The target is an isochorismatase hydrolase from Carnobacteriaceae.

Target sequence: MLFVIDMQNDFVDEDKGMLSVTNAEKLVPKIINKIQEQDEKGEPVYYTLNQHELEDDDRSNQEKQWGLALFGPLKEALKKHKAIKKKFHSISPEDAAGLRSQYEDDPDRVIEFVGVETNVCVLSNAIMLHNSFPLATITVFKDLCAGSTEKLHNEALDVLESLKIEIH

Starting nanobody, numbered sequentially along the chain: EVQLVESGGGVVQPGGSLRLSCAASGFTFGKYGTSWVRQAPGKGPEWVSWISSKGTNKFYADSVKGRFTISRDNSKNTLYLQMNSLRPEDTALYYCATDYGVDNPWLSSSQGTLVTVSS

The predicted pose of the binder on its target:
């Protein structure tokens, strides 16, 4: 199963995003290809939506809501898939428990992560799902993730690898 | 209200070319990214291309890279898709879709414009 982490306008849009992540726009065609591969296999896809509220955000309500929305090209690719709204770095423990009750922990299960930020929400969700599915193979796709900086991206991948999470 | 009107579709032989247009109204077109999406008969929608609000960034699905070019003219509120080296698998109803409309993850007014590539 695939998790697409926080690919929202505020993080991805280089021109107008309030929290834009360097190189996040470049991930989009590759992530769309990965979603299409999952669709062809019949594998589940989930996407997270961070529900951030920024201090001193002077944008209109419409512009703030635009910031929370999926980056445009991903809207179609993720249209049939389920959103998981979150207010912090990972999905809630309750949502993770819900997934664990819906899917059995199995050595043949593969749980895959793409999106932003490698060192924040990707890291946090990979660990949350690893703890919820300790028998599953957890995989983070390094070329389908972007971090706060290149250094923090690479450091987060090193930490994940030390936890026996696969770096693809 | 938001309107997106596609035109320029038609019947063309393999290897041919077409240029699609999308006229936008009812919102500030130049502030938002815009996509082309297509739907082949009996299939689900497929994202084709995206262009940033300023036109500085462009993305293409692998199936169309090198053959299709997305562009925009913000002074005319118009999106374009130049389609070259057309193949039978490009046969679809083509829609434009805007990033505007936060409560709607995909906003299109559309009937679309039909492209048929047949030998």
């Amino acid at each position: 199963m695939l998790f697409v982490i926080d690919m929202q306008n505020d993080f991805v849009d280089e021109d107008k995003g309030m929290l834009s992540v360097t190189n996040a726009e470049k991930l989009v065609p590759k992530i769309i290809n990965k979603i299409q591969e999952q669709d062809e296999k019949g594998e589940p896809v989930y996407y997270t939506l961070n529900q951030h509220e920024l201090e001193d955000d002077d944008r209109s309500n419409q512009e703030k809501q635009w910031g929370l929305a999926l980056f445009g090209p991903l809207k179609e690719a993720l249209k049939k898939h389920k959103a998981i709204k979150k207010k912090f770095h990972s999905i809630s423990p309750e949502d993770a428990a819900g997934l664990r009750s819906q899917y059995e922990d199995d050595p043949d299960r593969v749980i895959e992560f793409v999106g932003v930020e490698t060192n924040v929400c990707v890291l946090s969700n990979a660990i949350m799902l690893h703890n919820s599915f300790p028998l599953a193979t957890i995989t983070v796709f390094k070329d389908l993730c972007a971090g706060s900086t290149e250094k923090l991206h690479n450091e987060a991948l090193d930490v994940l690898e030390s936890l026996k999470i696969e770096i693809h | 209200e938001v309107q997106l009107v596609e035109s320029g579709g038609g019947v063309v032989q393999p290897g041919g070319s077409l240029r699609l247009s999308c006229a936008a109204s009812g919102f500030t077109f130049g502030k938002y990214g815009t996509s082309w999406v297509r739907q082949a008969p009996g299939k689900g929608p497929e994202w084709v291309s995206w262009i940033s609000s300023k036109g500085t960034n462009k993305f293409y699905a692998d199936s169309v890279k090198g053959r299709f070019t997305i562009s925009r003219d913000n002074s005319k509120n118009t999106l374009y898709l130049q389609m070259n080296s057309l193949r039978p698998e490009d046969t679809a109803l083509y829609y434009c879709a805007t990033d505007y409309g936060v409560d709607n993850p995909w906003l299109s007014s559309s009937q679309g414009t039909l492209v048929t590539v047949s030998s």

All structures and outcomes described here are computed predictions, and none has been measured in an experiment.

The first change, G33L, is predicted to be neutral. The binder's Gly33 makes no lasting contact, whereas leucine reaches a hydrophobic patch formed by the target's Phe71 and Pro73, and the binder's Trp50 gains contact with target Val28 and Pro29. However, binder Asp62 loses its hydrogen bond to target Asn33, and binder Asp99 comes near the similarly charged target Asp13. These costs may cancel the added packing. The starting design remains the parent, the sequence on which the next variant is built.

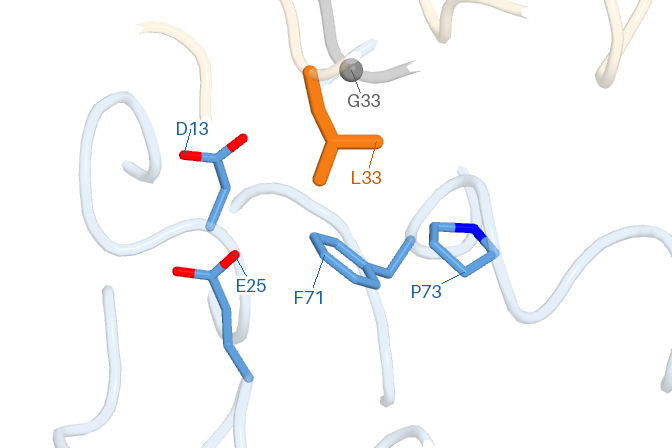
G33L is shown with the old residue in gray, the new side chain in orange, and the target's Asp13, Glu25, Phe71 and Pro73 in blue. These views use one predicted model apiece and draw its polar contacts as dashes; some don't hold up in repeat predictions, and the text doesn't count them.

With W50L, the modelled interaction gets much weaker. In the parent, Trp50 rests against the target's Phe71 and Pro73, while the leucine variant cannot be placed reliably on the target. Leucine is also hydrophobic, but it probably covers too little of this patch to replace a broad aromatic ring. Trp50 stays.

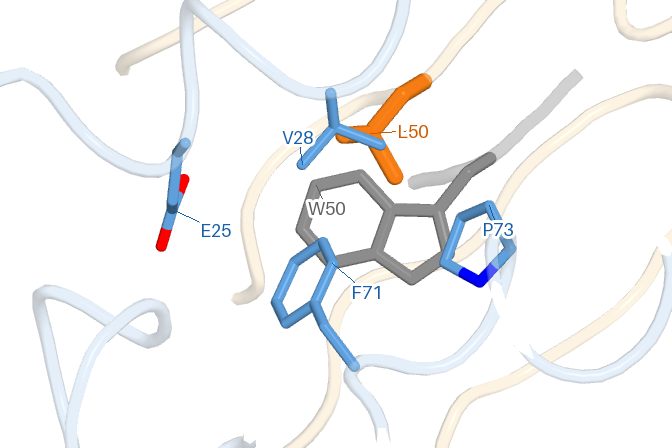
W50L is shown beside the target's Glu25, Val28, Phe71 and Pro73.

Y100D leaves predicted binding about the same. The binder's Tyr100 lies against Gln62 in a target helix, and aspartate trades this packing for a backbone hydrogen bond to the same residue. Next door, Asp99 gains a salt bridge to target Lys75. The ring seems replaceable, but the exchange offers no clear advantage and is not kept.

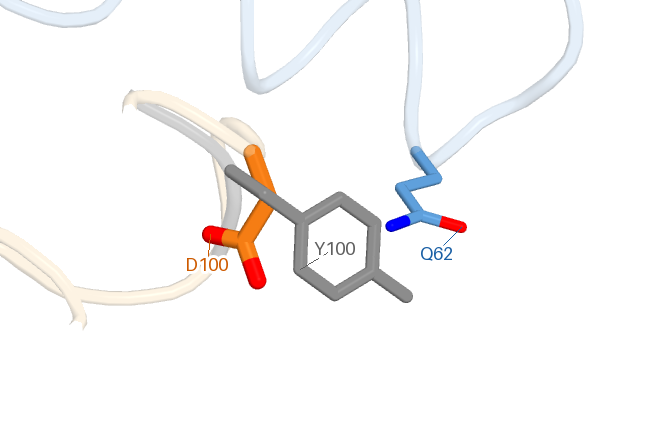
Y100D appears next to the target's Gln62.

V102S is predicted to be neutral as well. The binder's Val102 sits against target Gln62, Gln65 and Trp66, whereas the smaller, polar serine only grazes target Ala69. Binder Pro105 also loses its packing against target Lys75. That these losses matter so little suggests the contacts contribute little in this pose. The parent is unchanged.

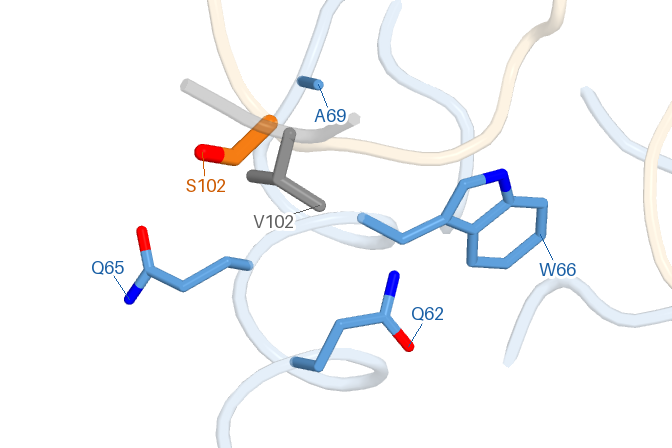
V102S is drawn with the target's Gln62, Gln65, Trp66 and Ala69.

The Y32H variant is predicted to bind worse. The parent's Tyr32 leans on target Trp66, and with histidine no dependable binding pose emerges. A smaller, more polar ring may be a poorer partner for tryptophan, although there are no new contacts against which to check this idea. Tyrosine is retained.

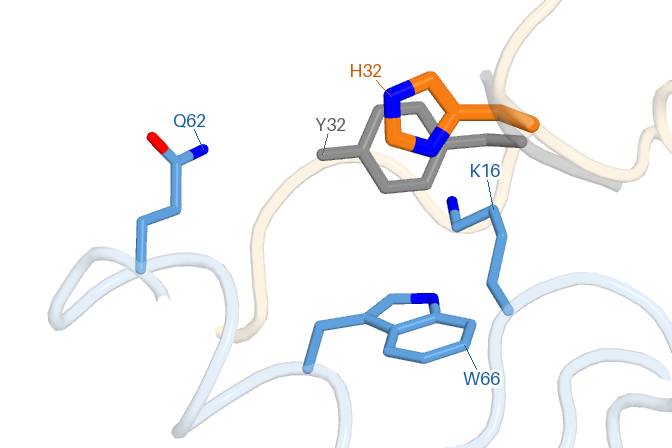
Y32H is shown with the target's Lys16, Gln62 and Trp66.

P105Q makes little difference to the modelled interaction. The binder's Pro105 lies against target Lys75, which glutamine only brushes. Neither that packing nor proline's rigid backbone appears essential in this parent, but the change brings no benefit and is dropped.

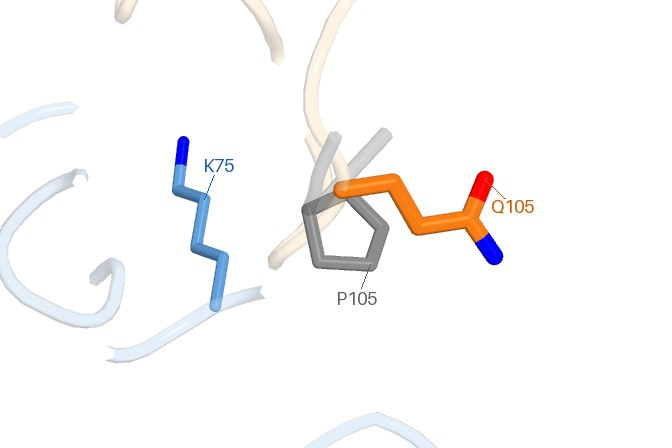
P105Q appears beside the target's Lys75.

The double change W50F/G55R is predicted to be deleterious. It shrinks the binder's ring on target Phe71 and Pro73, and puts a long, positive side chain at position 55, where glycine has no stable contact. The variant has no reliable pose. Reduced coverage of the hydrophobic patch is a plausible cause, but this comparison cannot separate the two changes. The pair is discarded.

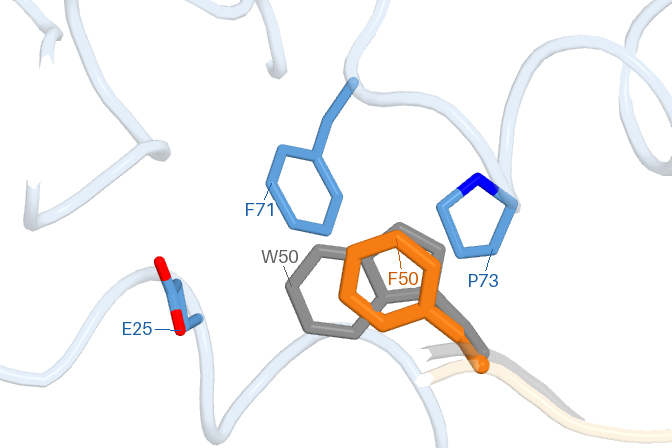
The W50F change is drawn with the target's Glu25, Phe71 and Pro73.

The double change G33L/G55R is predicted to be beneficial. Neither glycine has a lasting contact in the parent. Leu33 now meets target Phe71 and Pro73, while Arg55 finds no consistent partner. The binder also shifts on the target: its Trp50 reaches Val28 and Pro29, and its Ser53 gains a backbone hydrogen bond to Asp15. In exchange, binder Tyr32, Tyr100 and Val102 let go of target Trp66, Gln62 and Gln65, respectively.

Because G33L alone is neutral, Arg55 seems to contribute when leucine is present, perhaps through attraction to the acidic surface around target Glu14, Asp15 and Glu25. A neutral change can therefore be worth revisiting in combination. This variant becomes the parent.

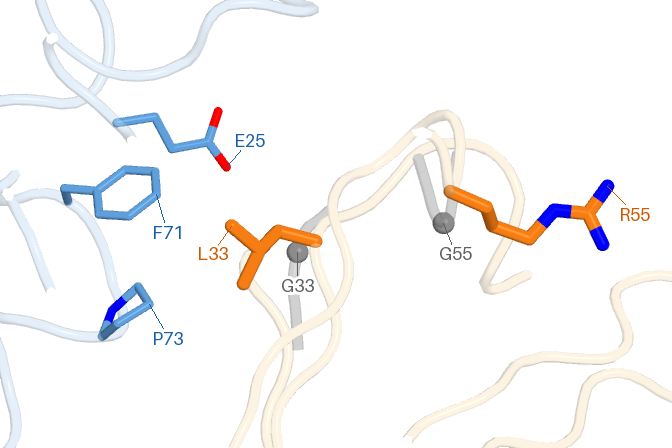
G33L/G55R is shown with the target's Glu25, Phe71 and Pro73.

On this new parent, N104Q weakens the modelled interaction. The binder's Asn104 forms a hydrogen bond with target Lys75, but glutamine holds no stable contact. Binder Asp99, Pro105 and Trp106 also lose packing against target Trp66, Ala69 and Pro73, respectively, although binder Trp47 gains contact with target Glu76. Glutamine carries the same amide one carbon farther out, so the extra length probably spoils the local fit. Asn104 stays.

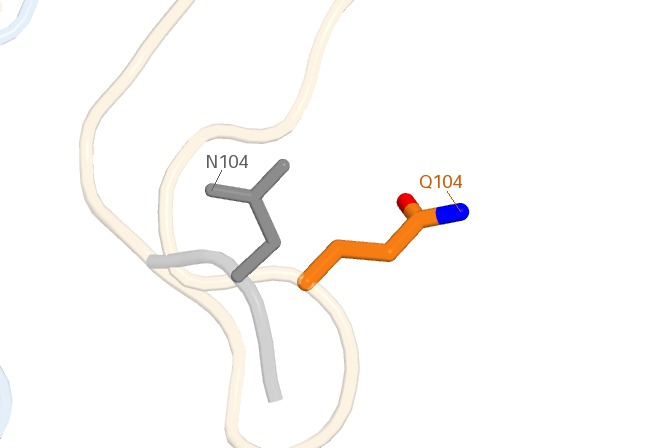
N104Q is shown with the old binder laid onto the new pose and no target residue near enough to draw.

K54H is predicted to be deleterious. Lysine and histidine at binder position 54 both lie against Asp15 in a target loop, and both make a backbone hydrogen bond to it, so the contacts do not explain the result. One possibility is that histidine, mostly uncharged at neutral pH, lacks lysine's attraction to this acidic loop. The parent keeps Lys54.

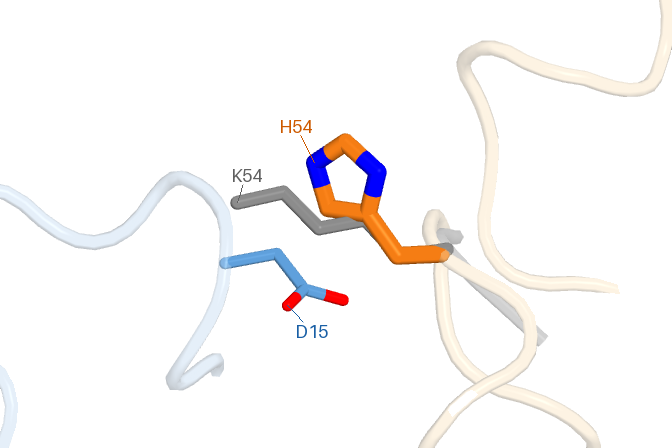
K54H appears next to the target's Asp15.

With T56G, the modelled interaction gets much stronger. The binder's Thr56 only skims target Asp15, and glycine has no lasting contact at all. Elsewhere, binder Pro105 gains a backbone hydrogen bond to target Lys75, which hardly accounts for so large an effect. Glycine allows backbone angles that are difficult for branched threonine, and may help its loop settle against the target. T56G is carried forward.

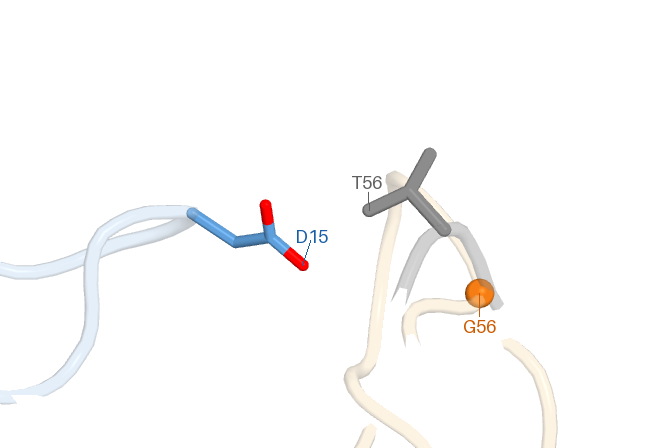
T56G is drawn beside the target's Asp15.

The P105L variant is predicted to bind worse. In the current parent, Pro105 rests on target Trp66 and Ala69 and has the backbone hydrogen bond to Lys75. Leucine lies against target Gln65 and Trp66 instead. Binder Lys31 and Gly101 lose backbone hydrogen bonds to target Lys16 and Gln62, and binder Val37 parts from target Glu76. Since glutamine is tolerated here in the starting design, the penalty may reflect leucine's shape or the shifted pose more than a strict need for proline. The change is dropped.

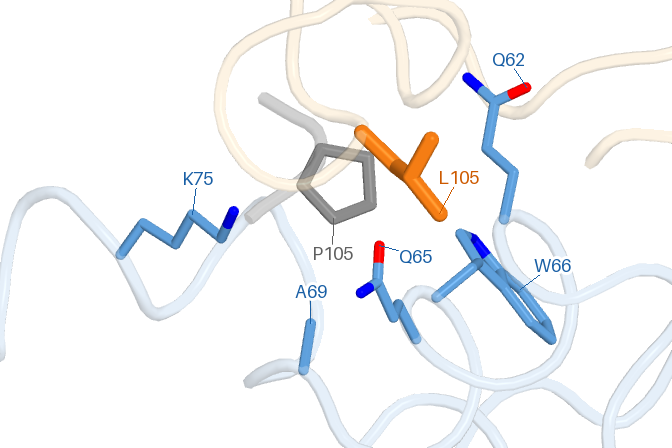
P105L is shown among the target's Gln62, Gln65, Trp66, Ala69 and Lys75.

W50F, now made on its own, is predicted to be beneficial. Phenylalanine keeps tryptophan's contacts with target Val28, Phe71 and Pro73 but gives up Pro29, and binder Pro105 loses its backbone hydrogen bond to target Lys75. These losses do not explain an improvement. With the binder's Leu33 sharing the patch, a smaller aromatic ring may fit more comfortably. That would agree with the poor prediction for W50F/G55R, which lacks Leu33, though that variant also lacks Gly56. Phe50 joins the parent.

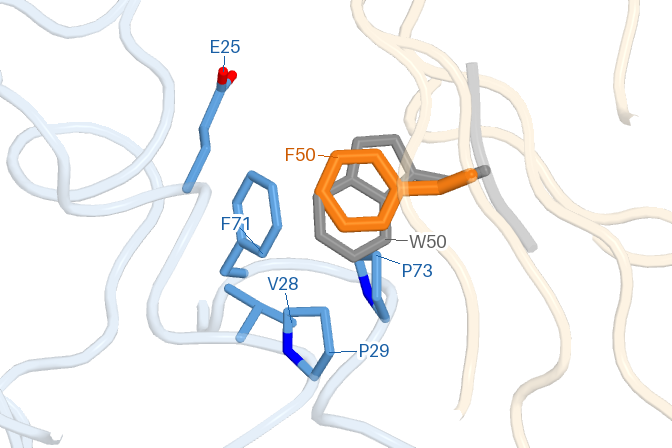
W50F appears with the target's Glu25, Val28, Pro29, Phe71 and Pro73.

F50W/S53A is predicted to be strongly deleterious. Tryptophan regains its contact with target Pro29. Alanine keeps the backbone hydrogen bond to target Asp15 but lacks the hydroxyl through which Ser53 also bonds to it, and binder Gly101 loses its backbone hydrogen bond to target Gln62. Undoing W50F should already cost something, and the larger drop suggests that the hydroxyl matters too, although S53A is not tested alone. Neither change is kept.

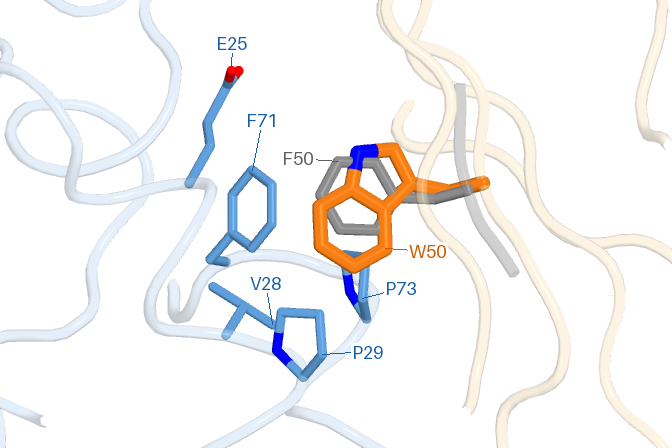
The F50W change is drawn with the target's Glu25, Val28, Pro29, Phe71 and Pro73.

V102S/D103S leaves the modelled interaction essentially unchanged. In the parent, Val102 and Asp103 make only glancing contact with target Gln62 and Gln65, respectively. Ser102 settles against Gln62, Ser103 has no regular partner, and binder Asp99 loses its packing against target Trp66. Both changed positions seem peripheral, and the parent stands.

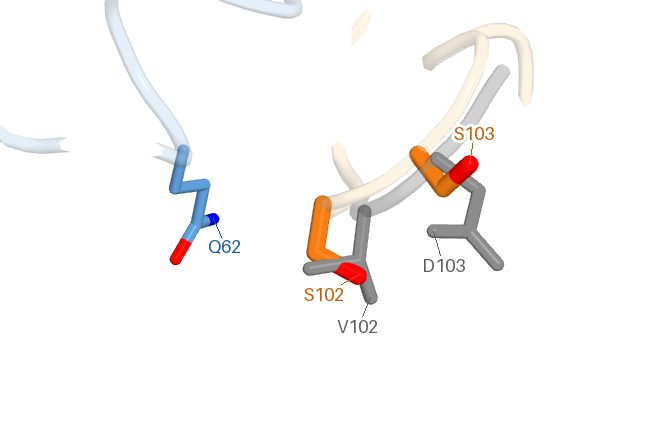
V102S/D103S is shown beside the target's Gln62.

The best design overall carries G33L/W50F/G55R/T56G. It is predicted to bind far better than the starting nanobody, and its interface is modelled with confidence.

Final sequence: EVQLVESGGGVVQPGGSLRLSCAASGFTFGKYLTSWVRQAPGKGPEWVSFISSKRGNKFYADSVKGRFTISRDNSKNTLYLQMNSLRPEDTALYYCATDYGVDNPWLSSSQGTLVTVSS

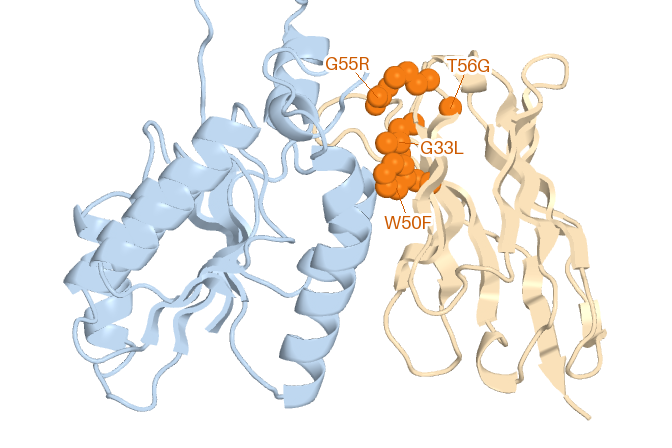
The final complex shows the target in pale blue and the binder in pale orange, with side chains that differ from the start as orange spheres.

Against this target, the predictions favor well-fitted hydrophobic cover for Phe71 and Pro73. Leucine at binder position 33 and phenylalanine at 50 supply it together, with Trp47 and Trp106 also meeting target Pro73. Position 50 appears to need an aromatic ring, whose best size depends on the rest of the binder. Around this core, binder Val37 and Pro45 lie against target Glu76, and binder Phe59 against target Glu25 and Lys26, though no variant tests those positions.

At the target's acidic loop, the predictions favor hydrogen bond donors and positive charge. The binder's Ser52, Ser53 and Lys54 all engage target Asp15. Arg55, which has no consistent partner when it enters the parent, forms salt bridges with target Glu14, Asp15 and Glu25 in the final model. Glycine is strongly preferred to threonine at binder position 56, probably for its backbone freedom. Elsewhere, the short amide of binder Asn104 suits target Lys75, and binder Pro105 fits against target Trp66 and Ala69.

In the backgrounds tried, the predictions argue against leucine at binder position 50 or 105, histidine at 32 or 54, glutamine at 104 and, less certainly, alanine at 53. Positions 100, 102 and 103 tolerate the polar replacements tested but gain nothing from them. The favored binder fits the hydrophobic patch closely, preserves its hydrogen bond to Lys75, and presents an adaptable, positively charged loop to the acidic surface.